The target is an L,D-TPase catalytic domain-containing protein from Alphaproteobacteria.

Target sequence: MSLFDRRSLILTGAAALAAGPTFAATSNYQVPNHLRPRIVDIKDRFRPNEIHVDPGQFALYWTMADGKAIRYSVGIGRAGRYKSGTFRIRRKAEWPRWTPTQAMIRREPHIYAKHAAGMKGGGQNPLGARALYLYSGDRDTYLRIHGTPKPQTVAARVSNGCVRMINEHVIDLYNRVPNGTRVVLH

Starting minibinder sequence: NEEANEEYERILEELRRRRGSISEEEFAAYVNRLLAIKDELSKEQLRAAFRELRRIVREQFGNEALARFNFFLEIIEGLDDDEEDDQ

Structure prediction before any mutation:
């Protein structure tokens, strides 16, 4: 199966899904065709090489030269986890560590206290395969575009996380997007 | 193609029959279903489908949501709505 919808022009880059053992747990989930990434035409007023997120349609656009963008399906964080604004990516990580907030530990210590020093990448780590970290100037906003161990929750409002993506999809985006990329969360 | 036209007709029938509120998630799913077959549809079919979607946004999510929806539609439709019927 192609990463992208067959009816879209397929950008064949390094998004080959040569399955290593580390992806075996996610290979049973089949992404519905309507949630696969697709290439769309964009108007001149959209600059290339930027990210735009539409929280109302659960969509993220990576704009490119040639008047095209890749449209990805995303989950959008509820109440305070997603904030509109313009940001820059200052850090990227593969299989990122994750640390629960003190508030999370206080609310559910039986789940999170054992992870107070940080949780290794992979497994049940809520950031999944990749994270792109959003900054305002030099300040880490704690807003992230990231993967998930729960791909079935994409295309919806989610209780945690800012912009949540299927791991295959965020890996594709990660490989395209350099540090310094402008991100508009609408 | 016949499969794409059948899906188009299902989408329109479901949207036109809909009574009561629609969640953001349900609405976005219709948009995604249309985008998945977009290249198989005529411009007139796409305009008719997105006219129905705009009506729903206006009625259930309000005029600010409609403006945002229209802004992002100009990314993905590739159609010049400025030259078409005034709604």
């Amino acid at each position: 199966m192609s990463l992208f919808d067959r009816r879209s022009l397929i950008l064949t880059g390094a998004a080959a899904l040569a399955a290593g053992p580390t992806f075996a747990a996610t290979s049973n989930y089949q992404v519905p065709n309507h949630l696969r990434p697709r290439i769309v035409d964009i108007k001149d007023r959209f600059r290339p090489n930027e990210i735009h997120v539409d929280p109302g349609q659960f969509a993220l656009y990576w704009t490119m030269a040639d008047g095209k963008a890749i449209r990805y399906s995303v989950g959008i964080g509820r109440a305070g986890r997603y904030k509109s604004g313009t940001f820059r990516i200052r850090r990227k990580a593969e299989w990122p560590r994750w640390t629960p907030t003190q508030a999370m530990i206080r609310r559910e210590p039986h789940i999170y206290a054992k992870h107070a020093a940080g949780m290794k990448g992979g497994g049940q780590n809520p950031l999944g395969a990749r994270a792109l970290y959003l900054y305002s100037g030099d300040r880490d906003t704690y807003l992230r575009i990231h993967g998930t161990p729960k791909p079935q929750t994409v295309a919806a409002r989610v209780s945690n996380g800012c912009v949540r993506m299927i791991n295959e999809h965020v890996i594709d985006l990660y490989n395209r997007v350099p540090n310094g990329t402008r991100v508009v969360l609408h | 193609n016949e499969e794409a036209n059948e899906e188009y007709e299902r989408i329109l029938e479901e949207l036109r029959r809909r009574r009561g509120s629609i969640s953001e998630e349900e609405f976005a799913a219709y948009v995604n279903r249309l985008l998945a077959i977009k290249d198989e549809l005529s411009k007139e079919q796409l305009r008719a489908a997105f006219r129905e979607l705009r009506r729903i946004v206006r009625e259930q999510f309000g005029n600010e949501a409609l403006a945002r929806f229209n802004f992002f539609l100009e990314i993905i439709e590739g159609l010049d709505d400025d030259e078409e019927d005034d709604q």

All structures and binding outcomes here are computational predictions, and none has been measured.

## Variant 1: positions 35 and 72

Mutating the starting binder from L to G at position 35 and F to Y at position 72 is predicted to weaken binding greatly. Originally, L35 in helix 2 rests against target R71, and loop residue F72 against target D54, Y61 and H186. Glycine removes a side chain and favors helices poorly, while tyrosine adds a hydroxyl. Either could hurt, but the variant yields no reliable complex to inspect. The starting sequence remains the working design.

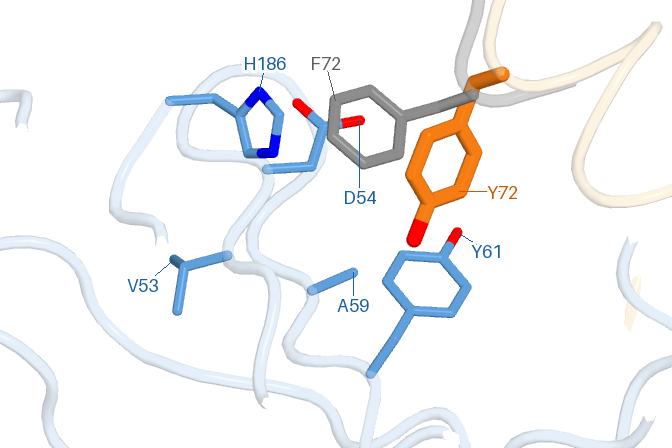
F to Y at position 72 on the earlier pose, with the old side chain gray, the new one orange, and target D54, Y61 and H186 blue. Each close-up shows one of several predicted models, with close polar atoms joined by dashes; the description keeps to bonds found in a majority of the models.

## Variant 2: positions 32 and 74

With N to E at position 32 and E to L at position 74, predicted affinity is much lower. N32, in helix 2, touches target H34 and hydrogen-bonds to target R71, while loop residue E74 forms a salt bridge with target R45. Leucine cannot keep that bridge, but the variant's placement is uncertain and neither mutation can be singled out.

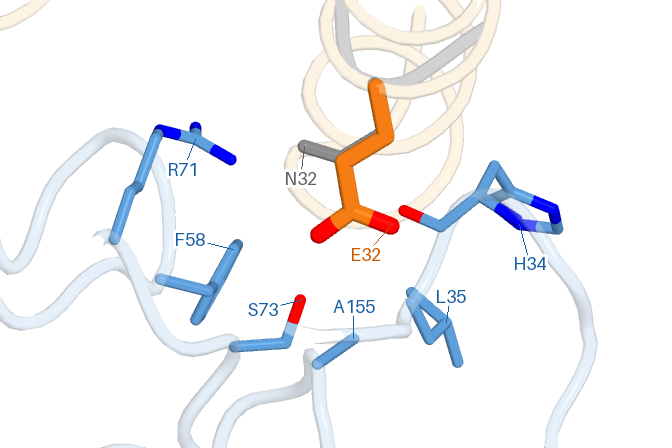
N to E at position 32, overlaid on the earlier pose near target H34 and R71.

## Variant 3: positions 35 and 80

Combining L to Y at position 35 with D to M at position 80 is predicted to weaken binding sharply. A larger, partly polar ring replaces the leucine beside target R71, and methionine lacks the charge that pairs the binder's loop residue D80 with target K43. Both are plausible costs, though no dependable binding mode emerges.

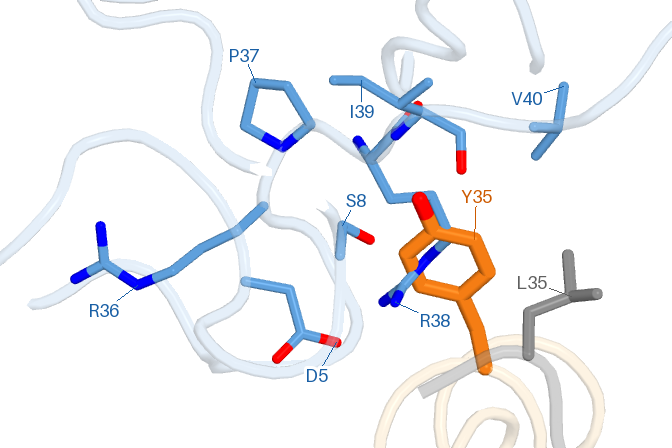
L to Y at position 35, overlaid on the earlier pose near target R38 and V40.

## Variant 4: positions 28 and 71

A to Q at position 28 and F to S at position 71 give far lower predicted affinity. A28 in helix 2 sits against target Q57 and F58, where glutamine may not fit. Binder F71 in helix 4 meets target F46 and H186, aromatic surfaces that a small polar serine would cover poorly. The new side chains cannot be placed reliably.

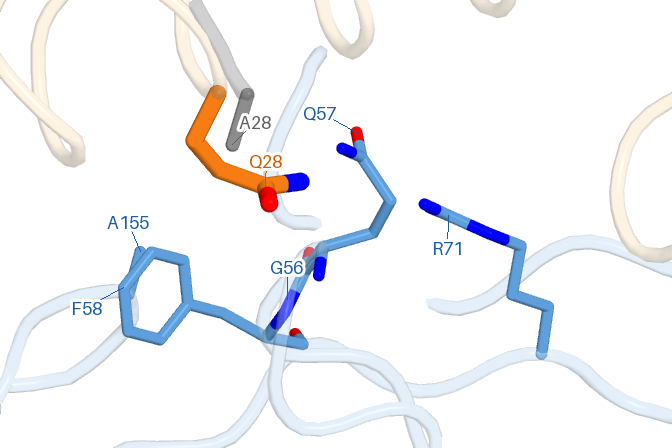
A to Q at position 28, overlaid on the earlier pose near target Q57 and F58.

## Variant 5: positions 35 and 75

This variant carries L to V at position 35 and I to R at position 75, and its predicted affinity is much lower. Loop residue I75 occupies a hydrophobic patch of target I42, F46 and Y61, probably a poor home for a charge. Valine offers less reach toward target R71 than leucine. The bound arrangement is unresolved, so both explanations are inferences.

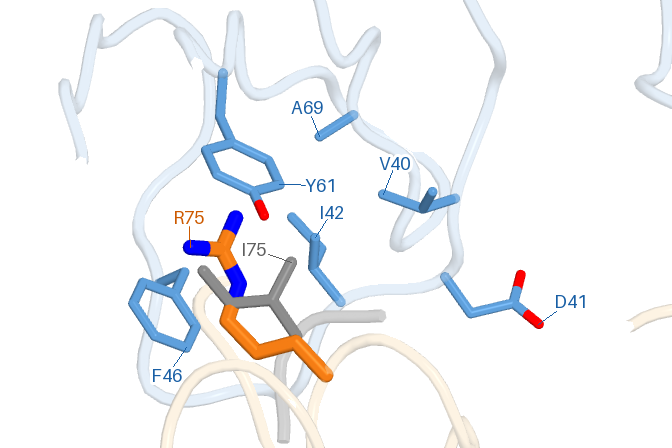
I to R at position 75, overlaid on the earlier pose near target I42, F46 and Y61.

## Variant 6: positions 24, 40 and 76

Together, E to D at position 24, E to K at position 40 and I to N at position 76 are predicted to weaken binding greatly. In helix 2, E24 touches target F58 and pairs with target R157, while E40 pairs with target R7. Loop residue I76 contacts target V40 and Y61. Shortening one acid, reversing the other's charge and making a hydrophobic contact polar could each contribute, but there is no trustworthy complex to check.

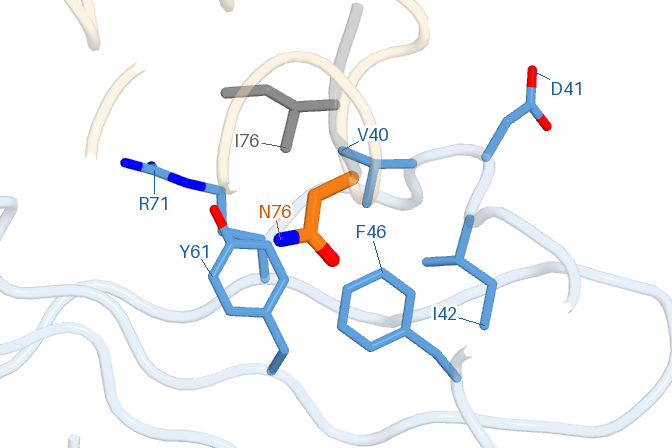
I to N at position 76, overlaid on the earlier pose near target V40 and Y61.

## Variant 7: position 32

On its own, N to E at position 32 makes predicted affinity far lower, so it could account for variant 2. An acid near target H34 and R71 might look attractive, yet the binder loses its well-defined placement. The shorter, neutral asparagine probably provides a hydrogen-bond geometry with R71 that glutamate cannot reproduce.

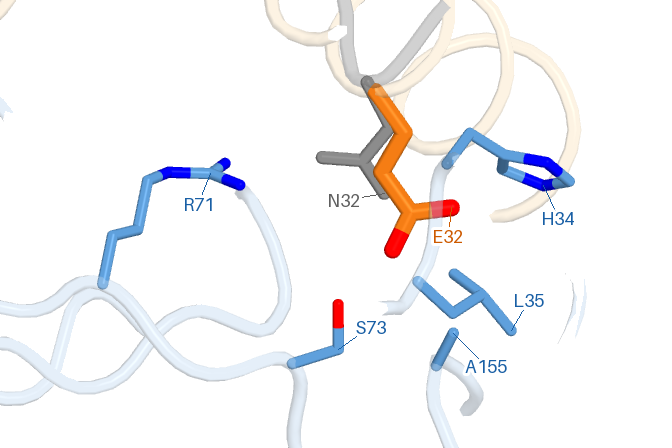
N to E at position 32, overlaid on the earlier pose near target H34, R71 and S73.

## Variant 8: positions 28, 40 and 76

After A to L at position 28, E to R at position 40 and I to Y at position 76, predicted affinity is much lower. The variant has no convincing pose, but the old contacts suggest crowding at target Q57 and F58 from leucine, repulsion of target R7 by arginine, and an awkward ring beside target V40 and Y61. Their shares cannot be separated.

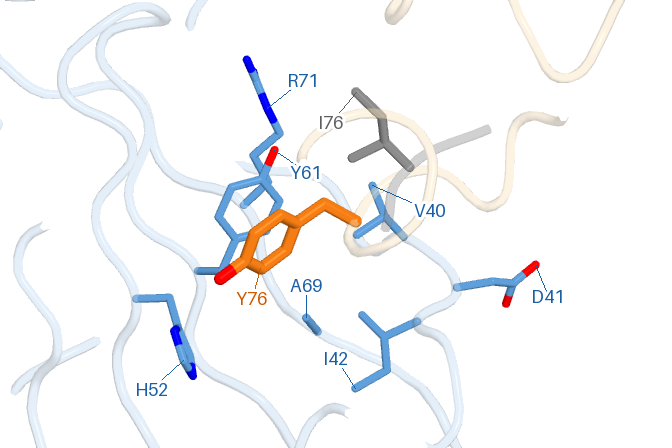
I to Y at position 76, overlaid on the earlier pose near target V40, H52 and Y61.

## Variant 9: position 35

L to W at position 35 is predicted to weaken binding. Tryptophan keeps the contact with target R71 and also reaches target V40. Elsewhere, binder E74 loses its salt bridge to target R45 and trades packing against target K43 for a backbone hydrogen bond. The bulky ring may shift the interface at a cost that outweighs its added contact.

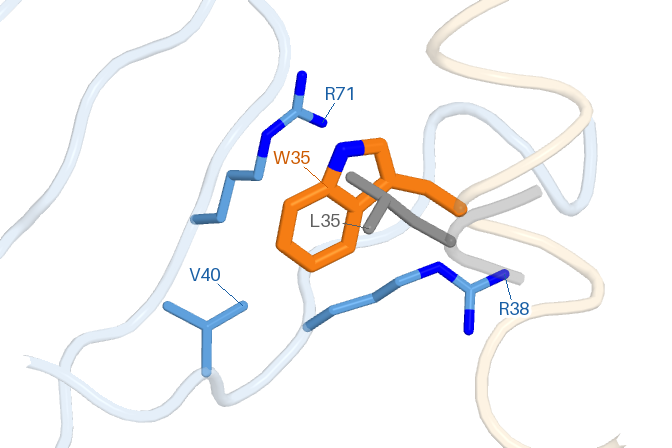
L to W at position 35, with target R38, V40 and R71.

## Variant 10: positions 36 and 74

Pairing A to W at position 36 with E to Y at position 74 leaves predicted affinity far lower. A36 in helix 2 only grazes target D5, N33, H34 and R38, whereas tryptophan presses against all of them and R36. Y74 touches target R45 without the salt bridge and makes a backbone hydrogen bond to target K43. Binder V31 gains contact with target Q57, while I75 loses target I42. The added bulk, the lost charge pair or both may be responsible.

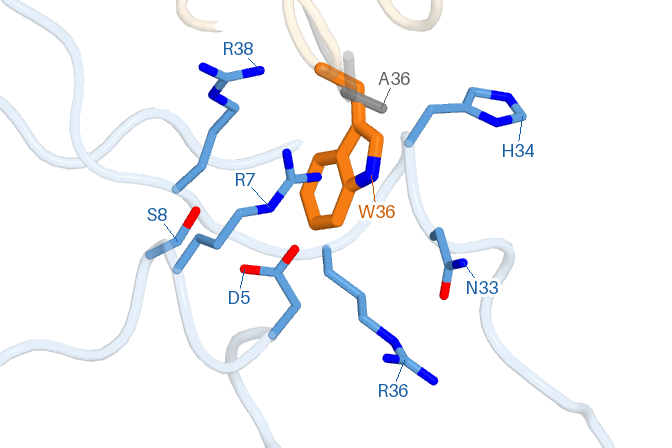
A to W at position 36, with target D5, N33, H34, R36 and R38.

## Variant 11: positions 25, 31 and 71

E to Q at position 25, V to L at position 31 and F to N at position 71 are jointly predicted to weaken binding severely. In helix 2, E25 contacts target F58 and A156 and hydrogen-bonds to the target's R157 backbone, while V31 just brushes target Q57 and R71. Losing the binder's F71 ring from target F46 and H186 is a reasonable suspect, but that mutation is not isolated and the new contacts are uncertain.

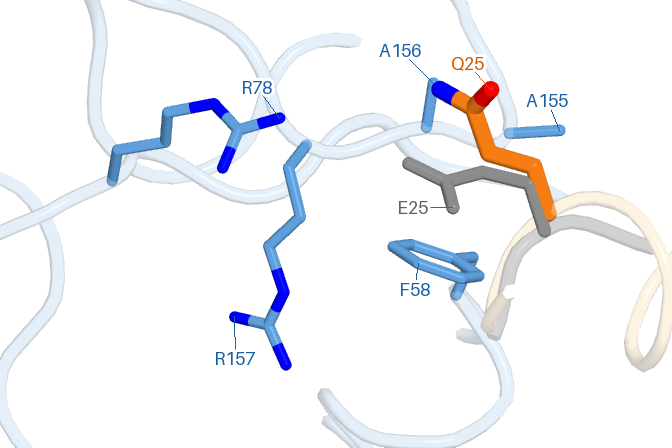
E to Q at position 25, overlaid on the earlier pose near target F58, A156 and R157.

## Variant 12: position 72

With only F to Y at position 72, predicted affinity is much lower. A single added hydroxyl leaves the binder without a reliable pose, which could explain variant 1 as well. The site formed by target D54, Y61 and H186 probably lacks the room or hydrogen-bond geometry for it. The working design is still the starting sequence.

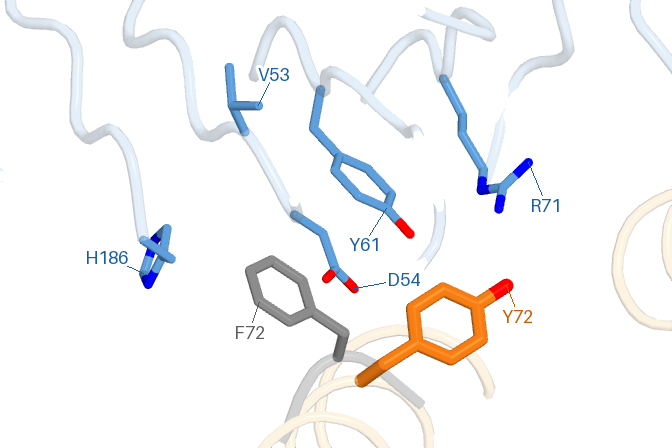
F to Y at position 72, overlaid on the earlier pose near target D54, Y61 and H186.

## Variant 13: positions 35 and 84

Combining L to F at position 35 with E to D at position 84 is predicted to strengthen binding. Phenylalanine lies against target R71 as leucine did, loop position 84 has no persistent target contact either way, and binder E74 stops touching target K43. A ring can interact favorably with arginine, but the contacts do not clearly explain the gain or assign it to either mutation. Both enter the working design.

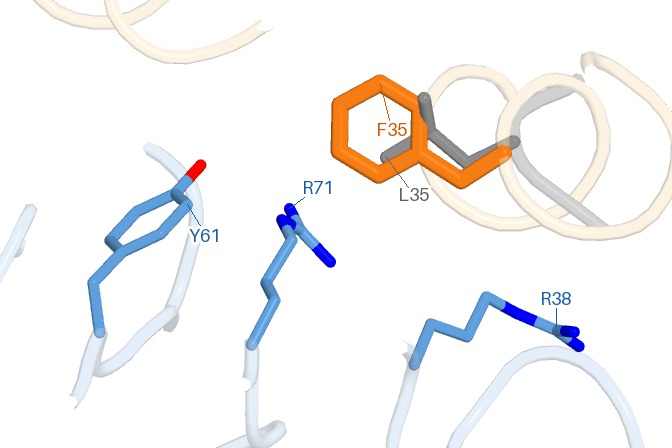
L to F at position 35, with target R38, Y61 and R71.

## Variant 14: position 36

A to V at position 36 gives higher predicted affinity than the updated working design. Alanine only skims target N33 and R38, while valine settles against target H34 and R38. A modest increase in nonpolar bulk seems to fill spare room beside helix 2. The mutation is carried forward.

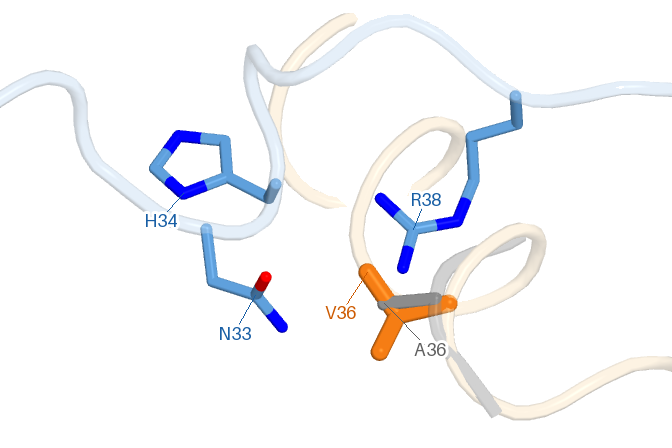
A to V at position 36, with target N33, H34 and R38.

## Variant 15: positions 1, 35 and 74

With N to S at position 1, F to L at position 35 and E to D at position 74, predicted affinity is higher. Position 1 makes no lasting target contact before or after. The restored L35 keeps target R71 but gives up target V40, which F35 reaches in the working design.

The larger change is in the loop. In place of E74's salt bridge to target R45, D74 nestles against target D41, I42 and K43 and forms a backbone-to-backbone hydrogen bond with D41. Binder F72 adds a similar bond with target K43 and a contact with target F46, and L73 reaches target V40. Meanwhile, binder I75 leaves target I42 and F46, and binder R68 leaves target P55.

The shorter acid may let the loop lie along the target's backbone like a strand, although no variant tests it alone. All three mutations are kept.

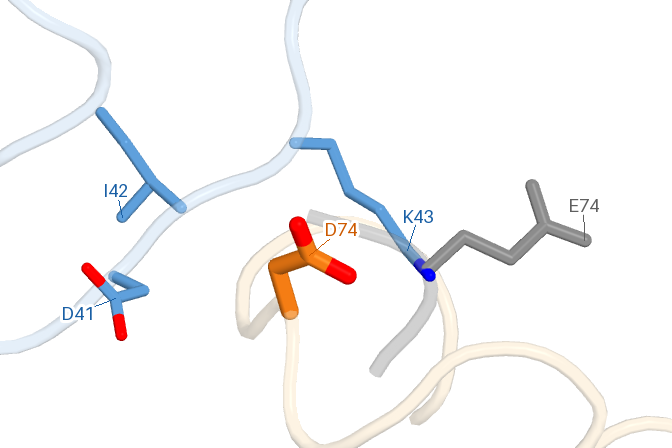
E to D at position 74, with the old binder overlaid on the new pose beside target D41, I42 and K43.

## Variant 16: positions 36, 70 and 71

V to E at position 36, N to V at position 70 and F to L at position 71 are predicted to weaken binding greatly. In the working design, V36 contacts target H34, and N70 in helix 4 lightly touches target K43 and R45. F71 lies against target R45, F46 and H186, with a backbone hydrogen bond to R45. The new charge or the lost ring could disrupt this packing, but the variant's pose is too uncertain to tell. These mutations are dropped.

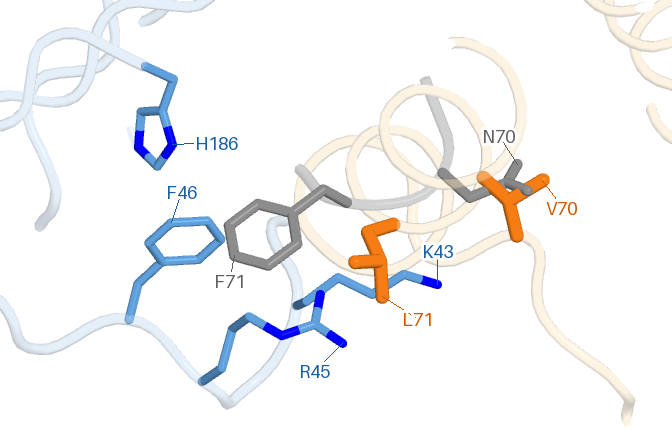
F to L at position 71 and N to V at position 70, overlaid on the earlier pose near target K43, R45, F46 and H186.

## What the predictions favor

The best design is variant 15, whose predicted affinity is far higher than the starting binder's and whose interface is modelled with confidence. It carries N to S at position 1, A to V at position 36, and E to D at positions 74 and 84.

Final sequence: SEEANEEYERILEELRRRRGSISEEEFAAYVNRLLVIKDELSKEQLRAAFRELRRIVREQFGNEALARFNFFLDIIEGLDDDEDDDQ

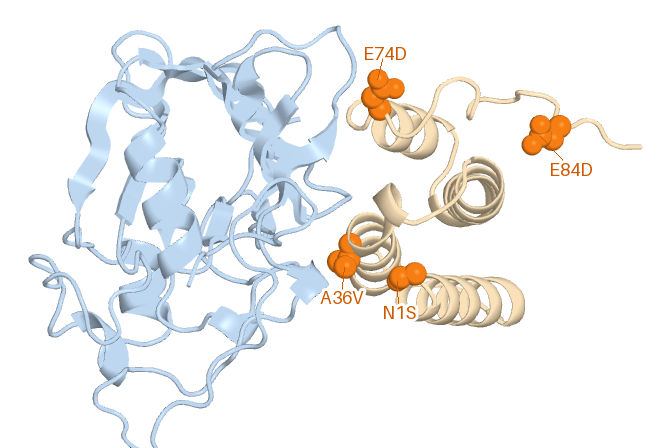
The final complex, with the target pale blue, the binder pale orange and side chains that differ from the start as orange spheres.

Along binder helix 2, the predictions favor acids at 24 and 40 facing target R157 and R7, with E25 bonding to the R157 backbone. A small A28 fits against target Q57 and F58, and binder F27 and helix 4's F69 also cover Q57. Neutral N32 bonds to target R71, leucine or phenylalanine at 35 lies against that arginine, and valine at 36 meets target H34.

In the second contact region, they favor phenylalanines at 71 and 72 against target F46 and H186, and a hydrophobic L73 on target V40 and Y61. The best design has a short acid at 74, with its loop pairing with the backbone of target D41 and K43.

The clearest things to avoid are glutamate at 32, tyrosine at 72 and, less severely, tryptophan at 35, since each alone lowers predicted affinity. Larger residues at 28, positive charge at 40, tryptophan or glutamate at 36 and loss of the ring at 71 also look unfavorable, though that evidence comes only from combined mutations.